Researcher: The target is a gliding motility-associated C-terminal domain-containing protein from a Saprospiraceae bacterium, possibly just one domain of it.

Its sequence is: MHNNIYIPNIFSPNDDGINDKFALSFGSDLQVTAMTGSIFDRWGNLVYSSDEIPFEWDGFFADEVMMPGAYAYLIRCTYLDGSVEREEVFAGDVTLVR

The starting antibody Fv is: VH: EVKLHQSGAELVNPGASVKISCKAPGYTLTSNYNEWVKQRPGHGLEWIGEIFPADGEINYNEKFKDKATFTADTSSNTAYMQLSSLTSDDSAVYYCAKLIFFYWGQGTTVTVSS VL: DIELTQSPSSMYASLGERVTITCKASQDIKKSLNWFQQKPGKSPKTLIYHANLLADGVPSRFSGSGSGQDYSLIISSLEFEDMGIYYCLQRYDRPLTFGGGTKLELK

Backbone model:
Amino acid sequence: MHNNIYIPNIFSPNDDGINDKFALSFGSDLQVTAMTGSIFDRWGNLVYSSDEIPFEWDGFFADEVMMPGAYAYLIRCTYLDGSVEREEVFAGDVTLVR
Amino acid sequence: EVKLHQSGAELVNPGASVKISCKAPGYTLTSNYNEWVKQRPGHGLEWIGEIFPADGEINYNEKFKDKATFTADTSSNTAYMQLSSLTSDDSAVYYCAKLIFFYWGQGTTVTVSS
Amino acid sequence: DIELTQSPSSMYASLGERVTITCKASQDIKKSLNWFQQKPGKSPKTLIYHANLLADGVPSRFSGSGSGQDYSLIISSLEFEDMGIYYCLQRYDRPLTFGGGTKLELK
């Protein structure tokens, strides 16, 4: 159970300071100790990966702005929920708009 | 864990048609492909094709383009595969899958009487 | 169409043994390869996506490796519940194609 983990289904990387990155949000009672995430285009091609904490994606692949549309994410997180260590993989789609 | 729910088993006569449904109860998954897969005993897994419900894009495996027809109802989050002109070679378990095959349905057994 | 050749087609292995199953693609598929486990009477279950990324709830004794044309699924220490049939799938190009499967049985 991950009551305090929030994953958006849409983001708008247009430099207006609002929802410019796809990122997960964790409640203050969870301590994230590792993250590994991958973003795929709708056809399954890898377009971004990172093992940094926090996992964030700004909608770029190399120097190219990615097209608006649907992307798939697969993100592995390790975190402490109190004294209990948990590891989960979050999978879903996210829509890039501009 | 997300489970895709498929319609129940079908026993049909040769030459008939069947329509199999695939729904993600409690989830809306319209912005990724619904994949369709055939499994006959001794033949492994075969990709039939896919539909992207949000925009209606369809890709058929050429082997199945005259056999299968895909539709989707985004308001009910349900994809459909119709199989036509059934023969004994169409007797198989049919699976749906979504999100880069991360989620699978339970399978729908189609038996074409001989 | 991209062909995937799985090896072996079947094998026997003992509990605790390291098991390696291979999948060779007819061309470079850029790690766009998934591994599945299927137990009798059940639907396939995703173990590995994108060649080496472990799916949720899959034990850490499973791992994947490879790039280009050559890919492997590894079970570091076989357990009884690991018996079943294993398939690879490429998503690099349409039509999507599966390997022929590998049946893993207890010795």
């Amino acid at each position: 159970m991950h009551n305090n983990i929030y994953i958006p289904n849409i983001f708008s990387p247009n430099d207006d300071g609002i929802n410019d990155k796809f990122a997960l949000s964790f409640g203050s009672d969870l301590q994230v100790t590792a993250m590994t995430g991958s973003i795929f285009d709708r056809w399954g091609n890898l377009v971004y990966s990172s093992d940094e904490i926090p996992f964030e994606w700004d909608g770029f692949f190399a120097d190219e702005v990615m097209m608006p549309g649907a992307y798939a994410y697969l993100i592995r997180c390790t975190y402490l929920d109190g004294s209990v260590e948990r590891e989960e993989v979050f999978a879903g789609d996210v829509t890039l708009v501009r | 864990e997300v489970k895709l729910h498929q319609s129940g088993a079908e026993l049909v006569n040769p030459g008939a048609s069947v329509k199999i449904s695939c729904k993600a109860p409690g989830y809306t998954l319209t912005s990724n492909y619904n994949e369709w897969v055939k499994q006959r005993p001794g033949h492994g897994l075969e990709w039939i094709g896919e539909i992207f419900p949000a925009d209606g894009e369809i890709n058929y495996n050429e082997k199945f383009k005259d056999k299968a027809t895909f539709t989707a109802d985004t308001s009910s989050n349900t994809a459909y595969m119709q199989l036509s002109s059934l023969t004994s070679d169409d007797s198989a378990v049919y699976y749906c899958a979504k999100l880069i095959f991360f989620y699978w349905g339970q399978g729908t057994t189609v038996t074409v009487s001989s | 169409d991209i062909e995937l050749t799985q090896s072996p087609s079947s094998m026997y292995a003992s509990l605790g043994e390291r098991v390696t199953i291979t999948c060779k693609a007819s061309q470079d598929i850029k790690k766009s390869l998934n591994w599945f486990q299927q137990k009798p009477g059940k639907s396939p279950k995703t173990l590995i996506y994108h060649a080496n990324l472990l799916a949720d709830g899959v034990p850490s004794r499973f791992s994947g490796s490879g790039s280009g044309q050559d890919y492997s699924l590894i079970i570091s220490s076989l357990e009884f519940e690991d018996m079943g049939i294993y398939y690879c799938l490429q998503r690099y190009d349409r039509p999507l194609t599966f390997g022929g499967g590998t049946k893993l049985e207890l010795k």

Where does the Fv sit?

Modeller: On a strand surface that includes target Phe40, Ala72, Leu74 and Ala91 through Asp93, and on a loop carrying Arg42, Trp43 and Gly44. Binder residues are always marked VH or VL, and numbering is sequential along each chain. All structures and outcomes here are predictions, not measurements. Each trial builds on the best design so far, the reference.

Researcher: Is the VH N32F, VH F52K variant a stronger binder than the start?

Modeller: No, it is predicted to be far weaker. In the reference, VH Asn32 hydrogen-bonds to target Asp93 and VH Phe52 lies against target Arg42. Phenylalanine cannot make that bond, and lysine may repel the arginine, but the variant's pose is too uncertain to confirm either explanation.

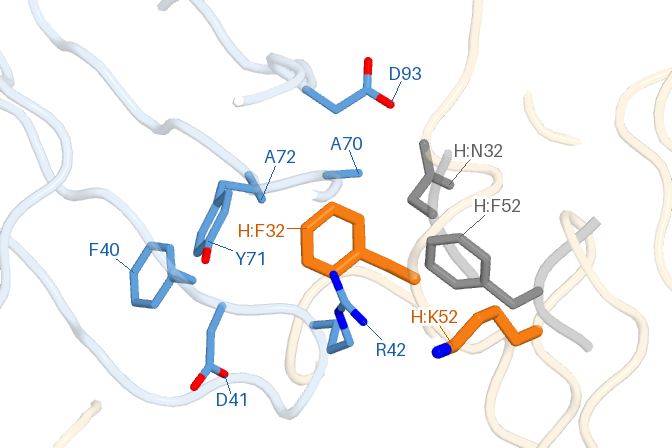
VH N32F and F52K are shown near target Arg42 and Asp93, with old side chains gray, new ones orange and target residues blue. Each close-up shows one of several predicted models, with close polar atoms joined by dashes; the description keeps to bonds found in a majority of the models.

Researcher: What happens to binding with VH Y33F and VL R91N?

Modeller: It is predicted to stay put, so neither is kept. VH Phe33 still touches target Arg42 and Trp43 but lacks the tyrosine's hydrogen bond to Trp43. VL Asn91 bonds to the backbone of target Gly44, where the arginine reaches that of Trp43. Some packing is lost elsewhere, perhaps offset by new contacts between VH Ser31 and target Asp93.

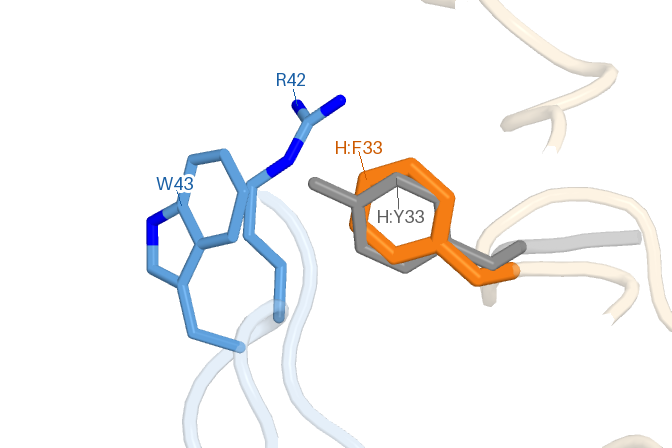
VH Y33F is shown with target Arg42 and Trp43.

Researcher: Would dropping VH L29F mean missing a better binder?

Modeller: No, predicted binding is about the same. Neither side chain touches the target consistently from this CDR-H1 position, so the ring probably has little to offer.

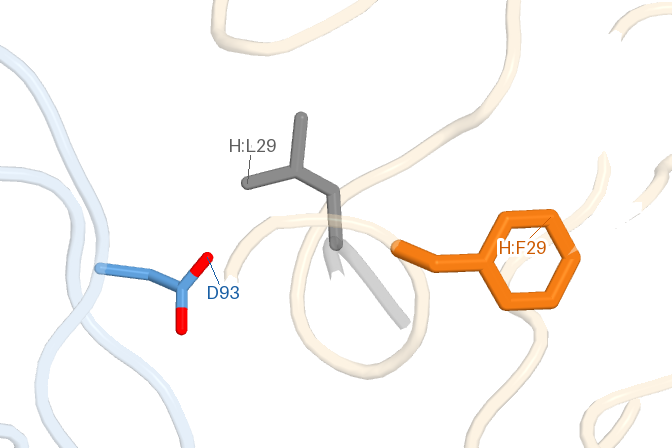
VH L29F is shown with target Asp93.

Researcher: Does VL R94Y favour or disfavour binding?

Modeller: It strongly disfavours predicted binding. VL Arg94, in CDR-L3, only grazes target Trp43, and the variant cannot be placed reliably. So slight a contact does not explain the loss.

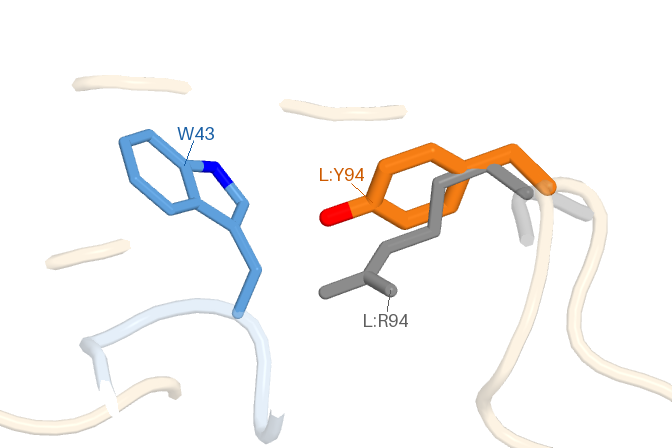
VL R94Y is shown near target Trp43, with the variant laid onto the earlier design's pose.

Researcher: Is the VH Y33L, VL Y49N variant stronger than the reference?

Modeller: No, it is modelled as equivalent. VH Leu33 keeps its packing against target Trp43, while giving up the hydrogen bond and the Arg42 contact. In the framework, VL Asn49 touches target Leu74 as the tyrosine does. Neither aromatic ring seems essential.

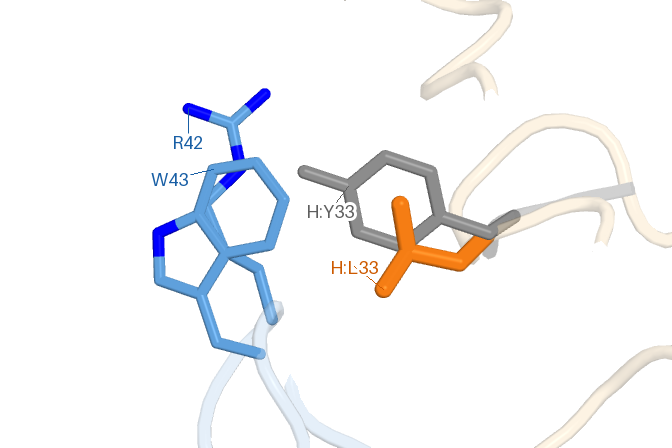
VH Y33L is shown with target Arg42 and Trp43.

Researcher: What happens to binding in the VL A55G variant?

Modeller: It is predicted to go up, and this becomes the reference. Both residues hydrogen-bond to target Arg76 through their backbone, and VH Ser31 now rests against target Asp93. Glycine may let CDR-L2 adopt a more comfortable conformation, though the unchanged local contact does not explain the gain.

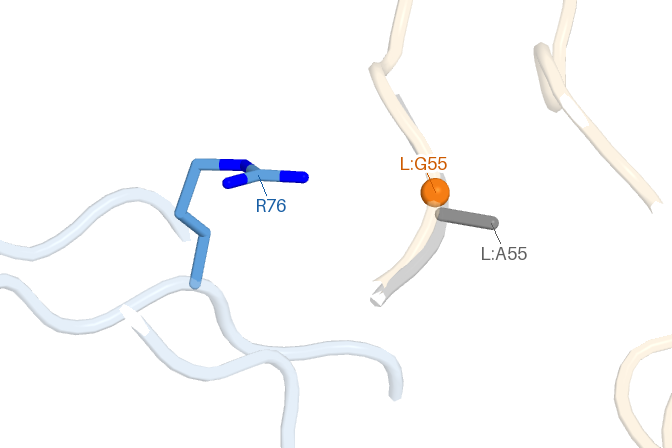
VL A55G is shown with target Arg76.

Researcher: Would dropping the VH D55L, VH I100V pair mean missing a better binder?

Modeller: No, drop it; predicted binding declines sharply, and no dependable pose emerges. VH Asp55 forms a salt bridge with target Arg42, which leucine cannot do. VH Ile100 sits against target Phe40 and Ala72, where valine offers one carbon less. Either change could be responsible.

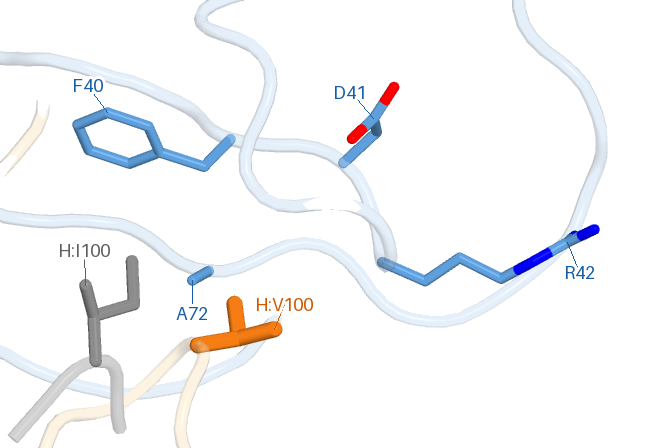
VH I100V is shown with target Phe40, Asp41, Arg42 and Ala72.

Researcher: Do VL L53K and L54F together favour or disfavour binding?

Modeller: They do neither in the prediction. VL position 53 stays at the fringe, brushing target Ser38 with either side chain. VL Phe54 only skims target Arg76, losing the leucine's backbone hydrogen bond. Other bonds trade places, with VH Thr30 replacing VH Asn32 at target Asp93, so gains and losses may cancel.

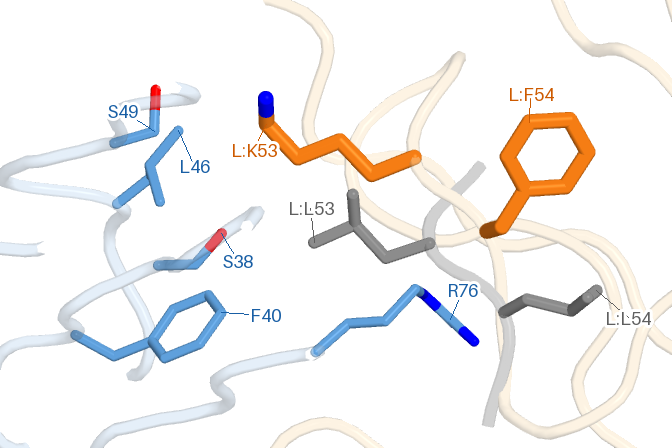
VL L53K and L54F are shown with target Ser38, Phe40, Leu46, Ser49 and Arg76.

Researcher: Is the VH T28I variant a stronger binder than the reference?

Modeller: No, its computed binding is equivalent. VH Thr28 scarcely reaches target Asp93, and isoleucine makes no lasting contact. Neighbouring VH Leu29 picks up target Asn9 and Asp93, without evident benefit.

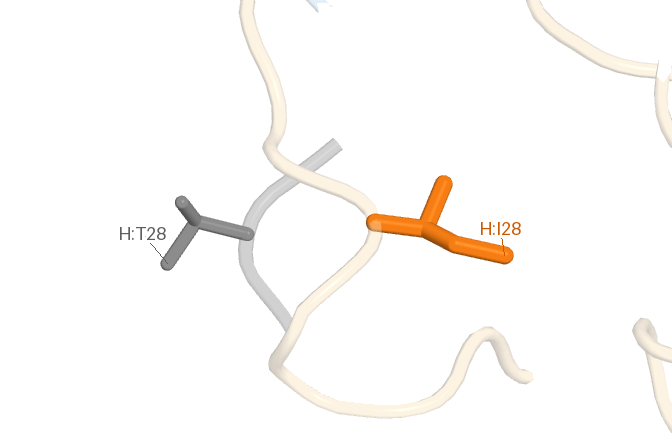
VH T28I is shown with the old binder laid onto the new pose and no target residue close enough to draw.

Researcher: What happens to binding with VH I100T and VL R91Y?

Modeller: It is expected to go down. VH Thr100 leaves target Phe40 and Ala72 and merely brushes Gly44. VL Tyr91 leans on target Gly44, whose backbone the arginine hydrogen-bonds in the current reference. The pose shifts too. Lost hydrophobic packing is a plausible cause, but this trial cannot separate the mutations.

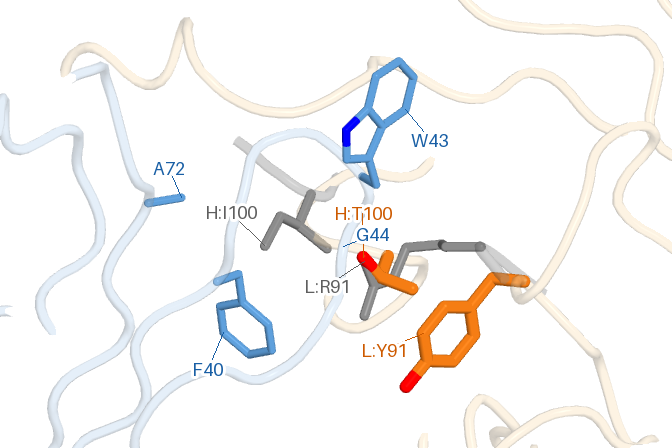
VL R91Y and VH I100T are shown with target Phe40, Trp43, Gly44 and Ala72.

Researcher: If I leave out VH L99W with VL S32D, do I miss a better binder?

Modeller: No, predicted binding falls steeply. VH Leu99 covers target Ala72, Ala91 and Gly92, whereas tryptophan keeps only the last two. VL Asp32, like the serine, hardly meets the target. Hydrogen bonds from VH Tyr33 to target Trp43 and from VL Asp56 to target Val89 disappear. The bulky ring may fit poorly against the strands, although the added charge could also matter.

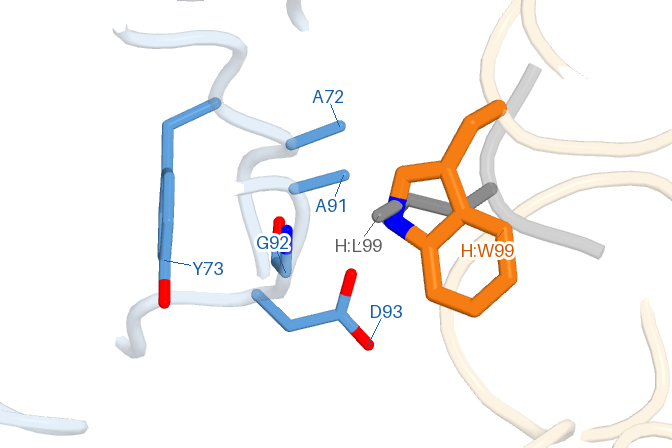
VH L99W is shown with target Ala72, Ala91 and Gly92.

Researcher: Does VH S31Y with VH Y103K favour or disfavour binding?

Modeller: The pair heavily disfavours modelled binding. VH Tyr31 reaches target Ala70 and still touches Asp93, but loses the serine's backbone bond to it. VH Lys103 has no stable contact, whereas the tyrosine hydrogen-bonds to the backbone of target Ala91. The pose moves, and VH Leu99 comes off target Ala91 and Gly92. Either lost bond may help position the Fv.

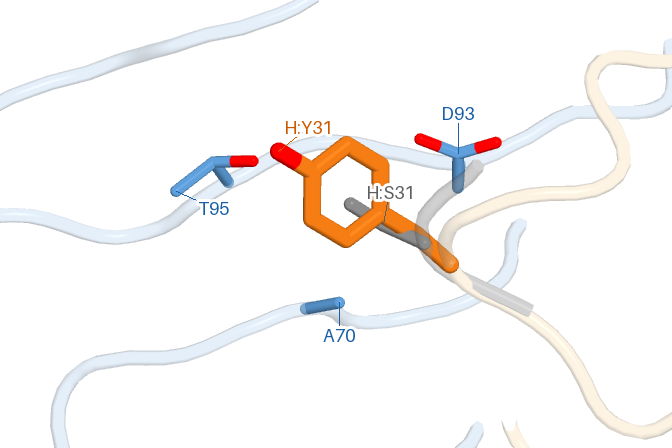
VH S31Y is shown with target Ala70, Asp93 and Thr95.

Researcher: Is the VH L99S, VL H50Y variant stronger than the reference?

Modeller: No, it is predicted to be much weaker. VH Ser99 trades the leucine's packing on target Ala72, Ala91 and Gly92 for a hydrogen bond to Asp93. VL Tyr50 keeps the histidine's contacts with target Phe40 and Leu46. That points to lost nonpolar cover at VH position 99, without isolating it.

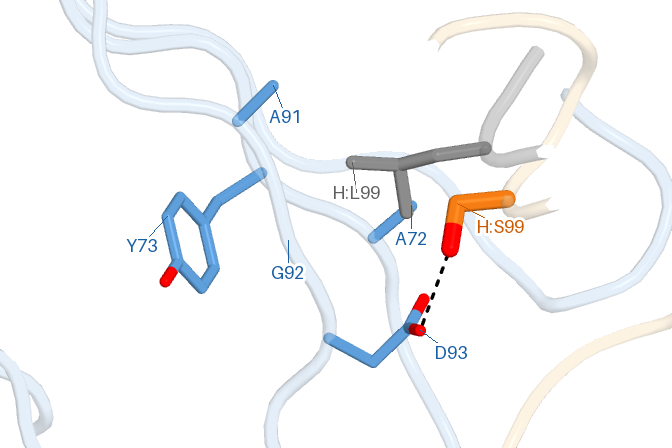
VH L99S is shown with target Ala72, Ala91, Gly92 and Asp93.

Researcher: What happens to binding with VH Y33F and VH F102W?

Modeller: It is expected to stay level. VH Phe33 again gives up the hydrogen bond to target Trp43 while lying against it and Arg42. VH Trp102 meets the same target Leu74, Val89 and Ala91 as the phenylalanine, so this patch seems to accept a larger ring without rewarding it.

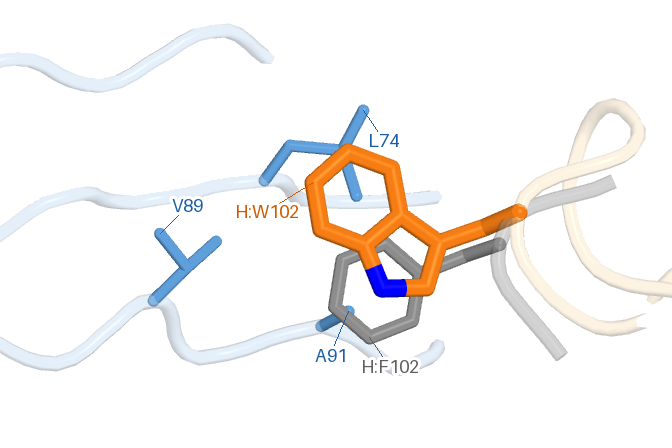
VH F102W is shown with target Leu74, Val89 and Ala91.

Researcher: Would dropping VH I100S mean missing a better binder?

Modeller: No, computed binding declines. Serine bonds to the backbone of target Gly44 but abandons Phe40 and Ala72. The pose shifts, breaking the bonds from VH Asn32 to target Asp93 and VH Tyr33 to target Trp43. A small polar residue apparently cannot replace the isoleucine's hydrophobic fit.

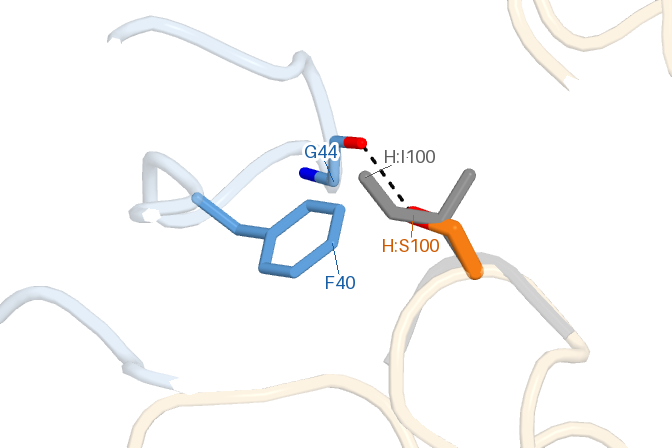
VH I100S is shown with target Phe40 and Gly44, with the old binder laid onto the new pose.

Researcher: Does VH I100Y favour or disfavour binding?

Modeller: It greatly disfavours predicted binding. Tyrosine keeps target Ala72, lies along Arg42, Trp43 and Gly44, and bonds to the backbone of Asp41 and Arg42. Yet it loses target Phe40, as serine and threonine do. That suggests the fit against Phe40 matters more than added contacts, though it leaves the size of the drop unexplained.

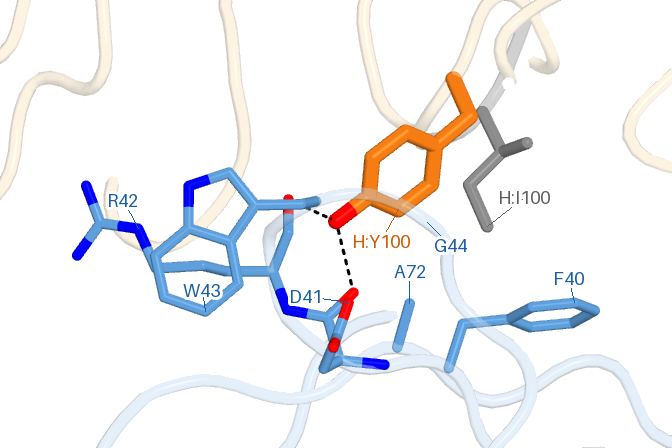
VH I100Y is shown with target Phe40 through Gly44, and Ala72.

Researcher: Is the VH S31I, VH F102Y variant stronger than the reference?

Modeller: Yes, it is predicted to be stronger, and both mutations join the reference. VH Ile31 retains the backbone bond and packing at target Asp93 while extending to Ala70, Val94 and Thr95. VH Tyr102 keeps target Leu74 and Ala91 but loses Val89, and VH Ile100 gains Leu74. The broader packing at VH position 31 is a plausible reason, but neither mutation is tested alone.

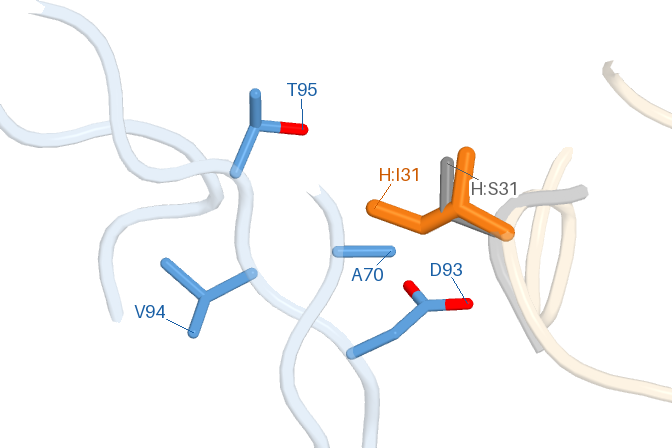
VH S31I is shown with target Ala70, Asp93, Val94 and Thr95.

Researcher: What happens to binding in the VH Y103F variant?

Modeller: It is predicted to go down, so the tyrosine stays. Phenylalanine touches target Leu74, Val89 and Ala91, but has no hydroxyl to bond with the Ala91 backbone. The pose shifts, VH Ile31 loses target Val94 and Thr95, and VH Asn32 loses its bond to Asp93. The hydroxyl probably helps hold the Fv in register.

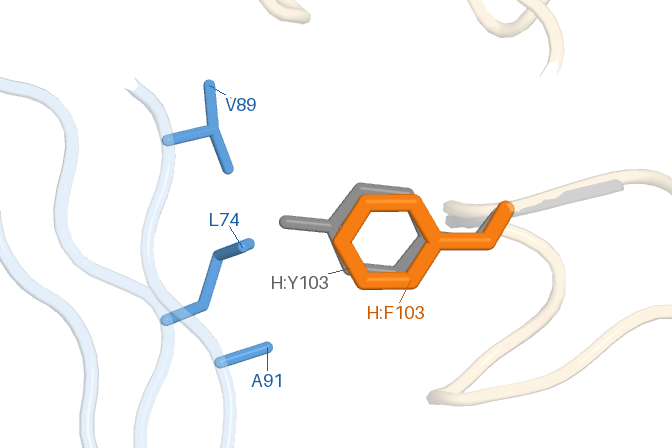
VH Y103F is shown with target Leu74, Val89 and Ala91, with the old binder laid onto the new pose.

Researcher: Which design is best overall?

Modeller: The one carrying VL A55G, VH S31I and VH F102Y. It is predicted to bind far better than the start, with a confidently modelled interface.

Its sequence is: VH: EVKLHQSGAELVNPGASVKISCKAPGYTLTINYNEWVKQRPGHGLEWIGEIFPADGEINYNEKFKDKATFTADTSSNTAYMQLSSLTSDDSAVYYCAKLIFYYWGQGTTVTVSS VL: DIELTQSPSSMYASLGERVTITCKASQDIKKSLNWFQQKPGKSPKTLIYHANLLGDGVPSRFSGSGSGQDYSLIISSLEFEDMGIYYCLQRYDRPLTFGGGTKLELK

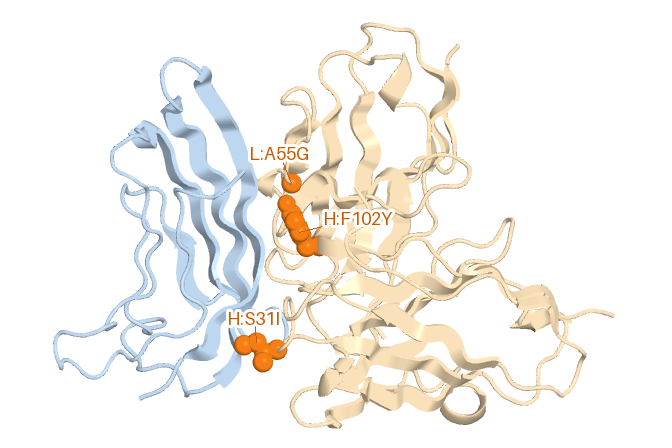
The final complex is shown with the target pale blue, the binder pale orange and side chains that differ from the start as orange spheres.

Researcher: What does this target want from a binder?

Modeller: The predictions favour a hydrophobic CDR-H3 fitted to the strands. That means medium aliphatic side chains, with VH Leu99 over target Ala72, Ala91 and Gly92, and VH Ile100 against target Phe40 and Leu74. They also favour an aromatic VH residue 102 beside target Leu74, and VH Tyr103 bonding to the backbone of target Ala91.

Around that centre, they favour VH Ile31, paired with VH Tyr102, and glycine at VL position 55 beside target Arg76. The best design also retains VH Asn32 at target Asp93, VH Phe52, Asp55 and Glu57 around target Arg42, and VL His50 against target Phe40 and Leu46, though their separate contributions are untested. VH positions 28, 29 and 33 and VL positions 49, 53 and 54 tolerate the substitutions tried.

The predictions argue against small polar or bulky aromatic residues at VH position 100 and, less certainly, 99. They also argue against removing the VH Tyr103 hydroxyl or putting tyrosine in place of VL Arg94. Extra contacts are a poor guide when they come at the cost of the central fit.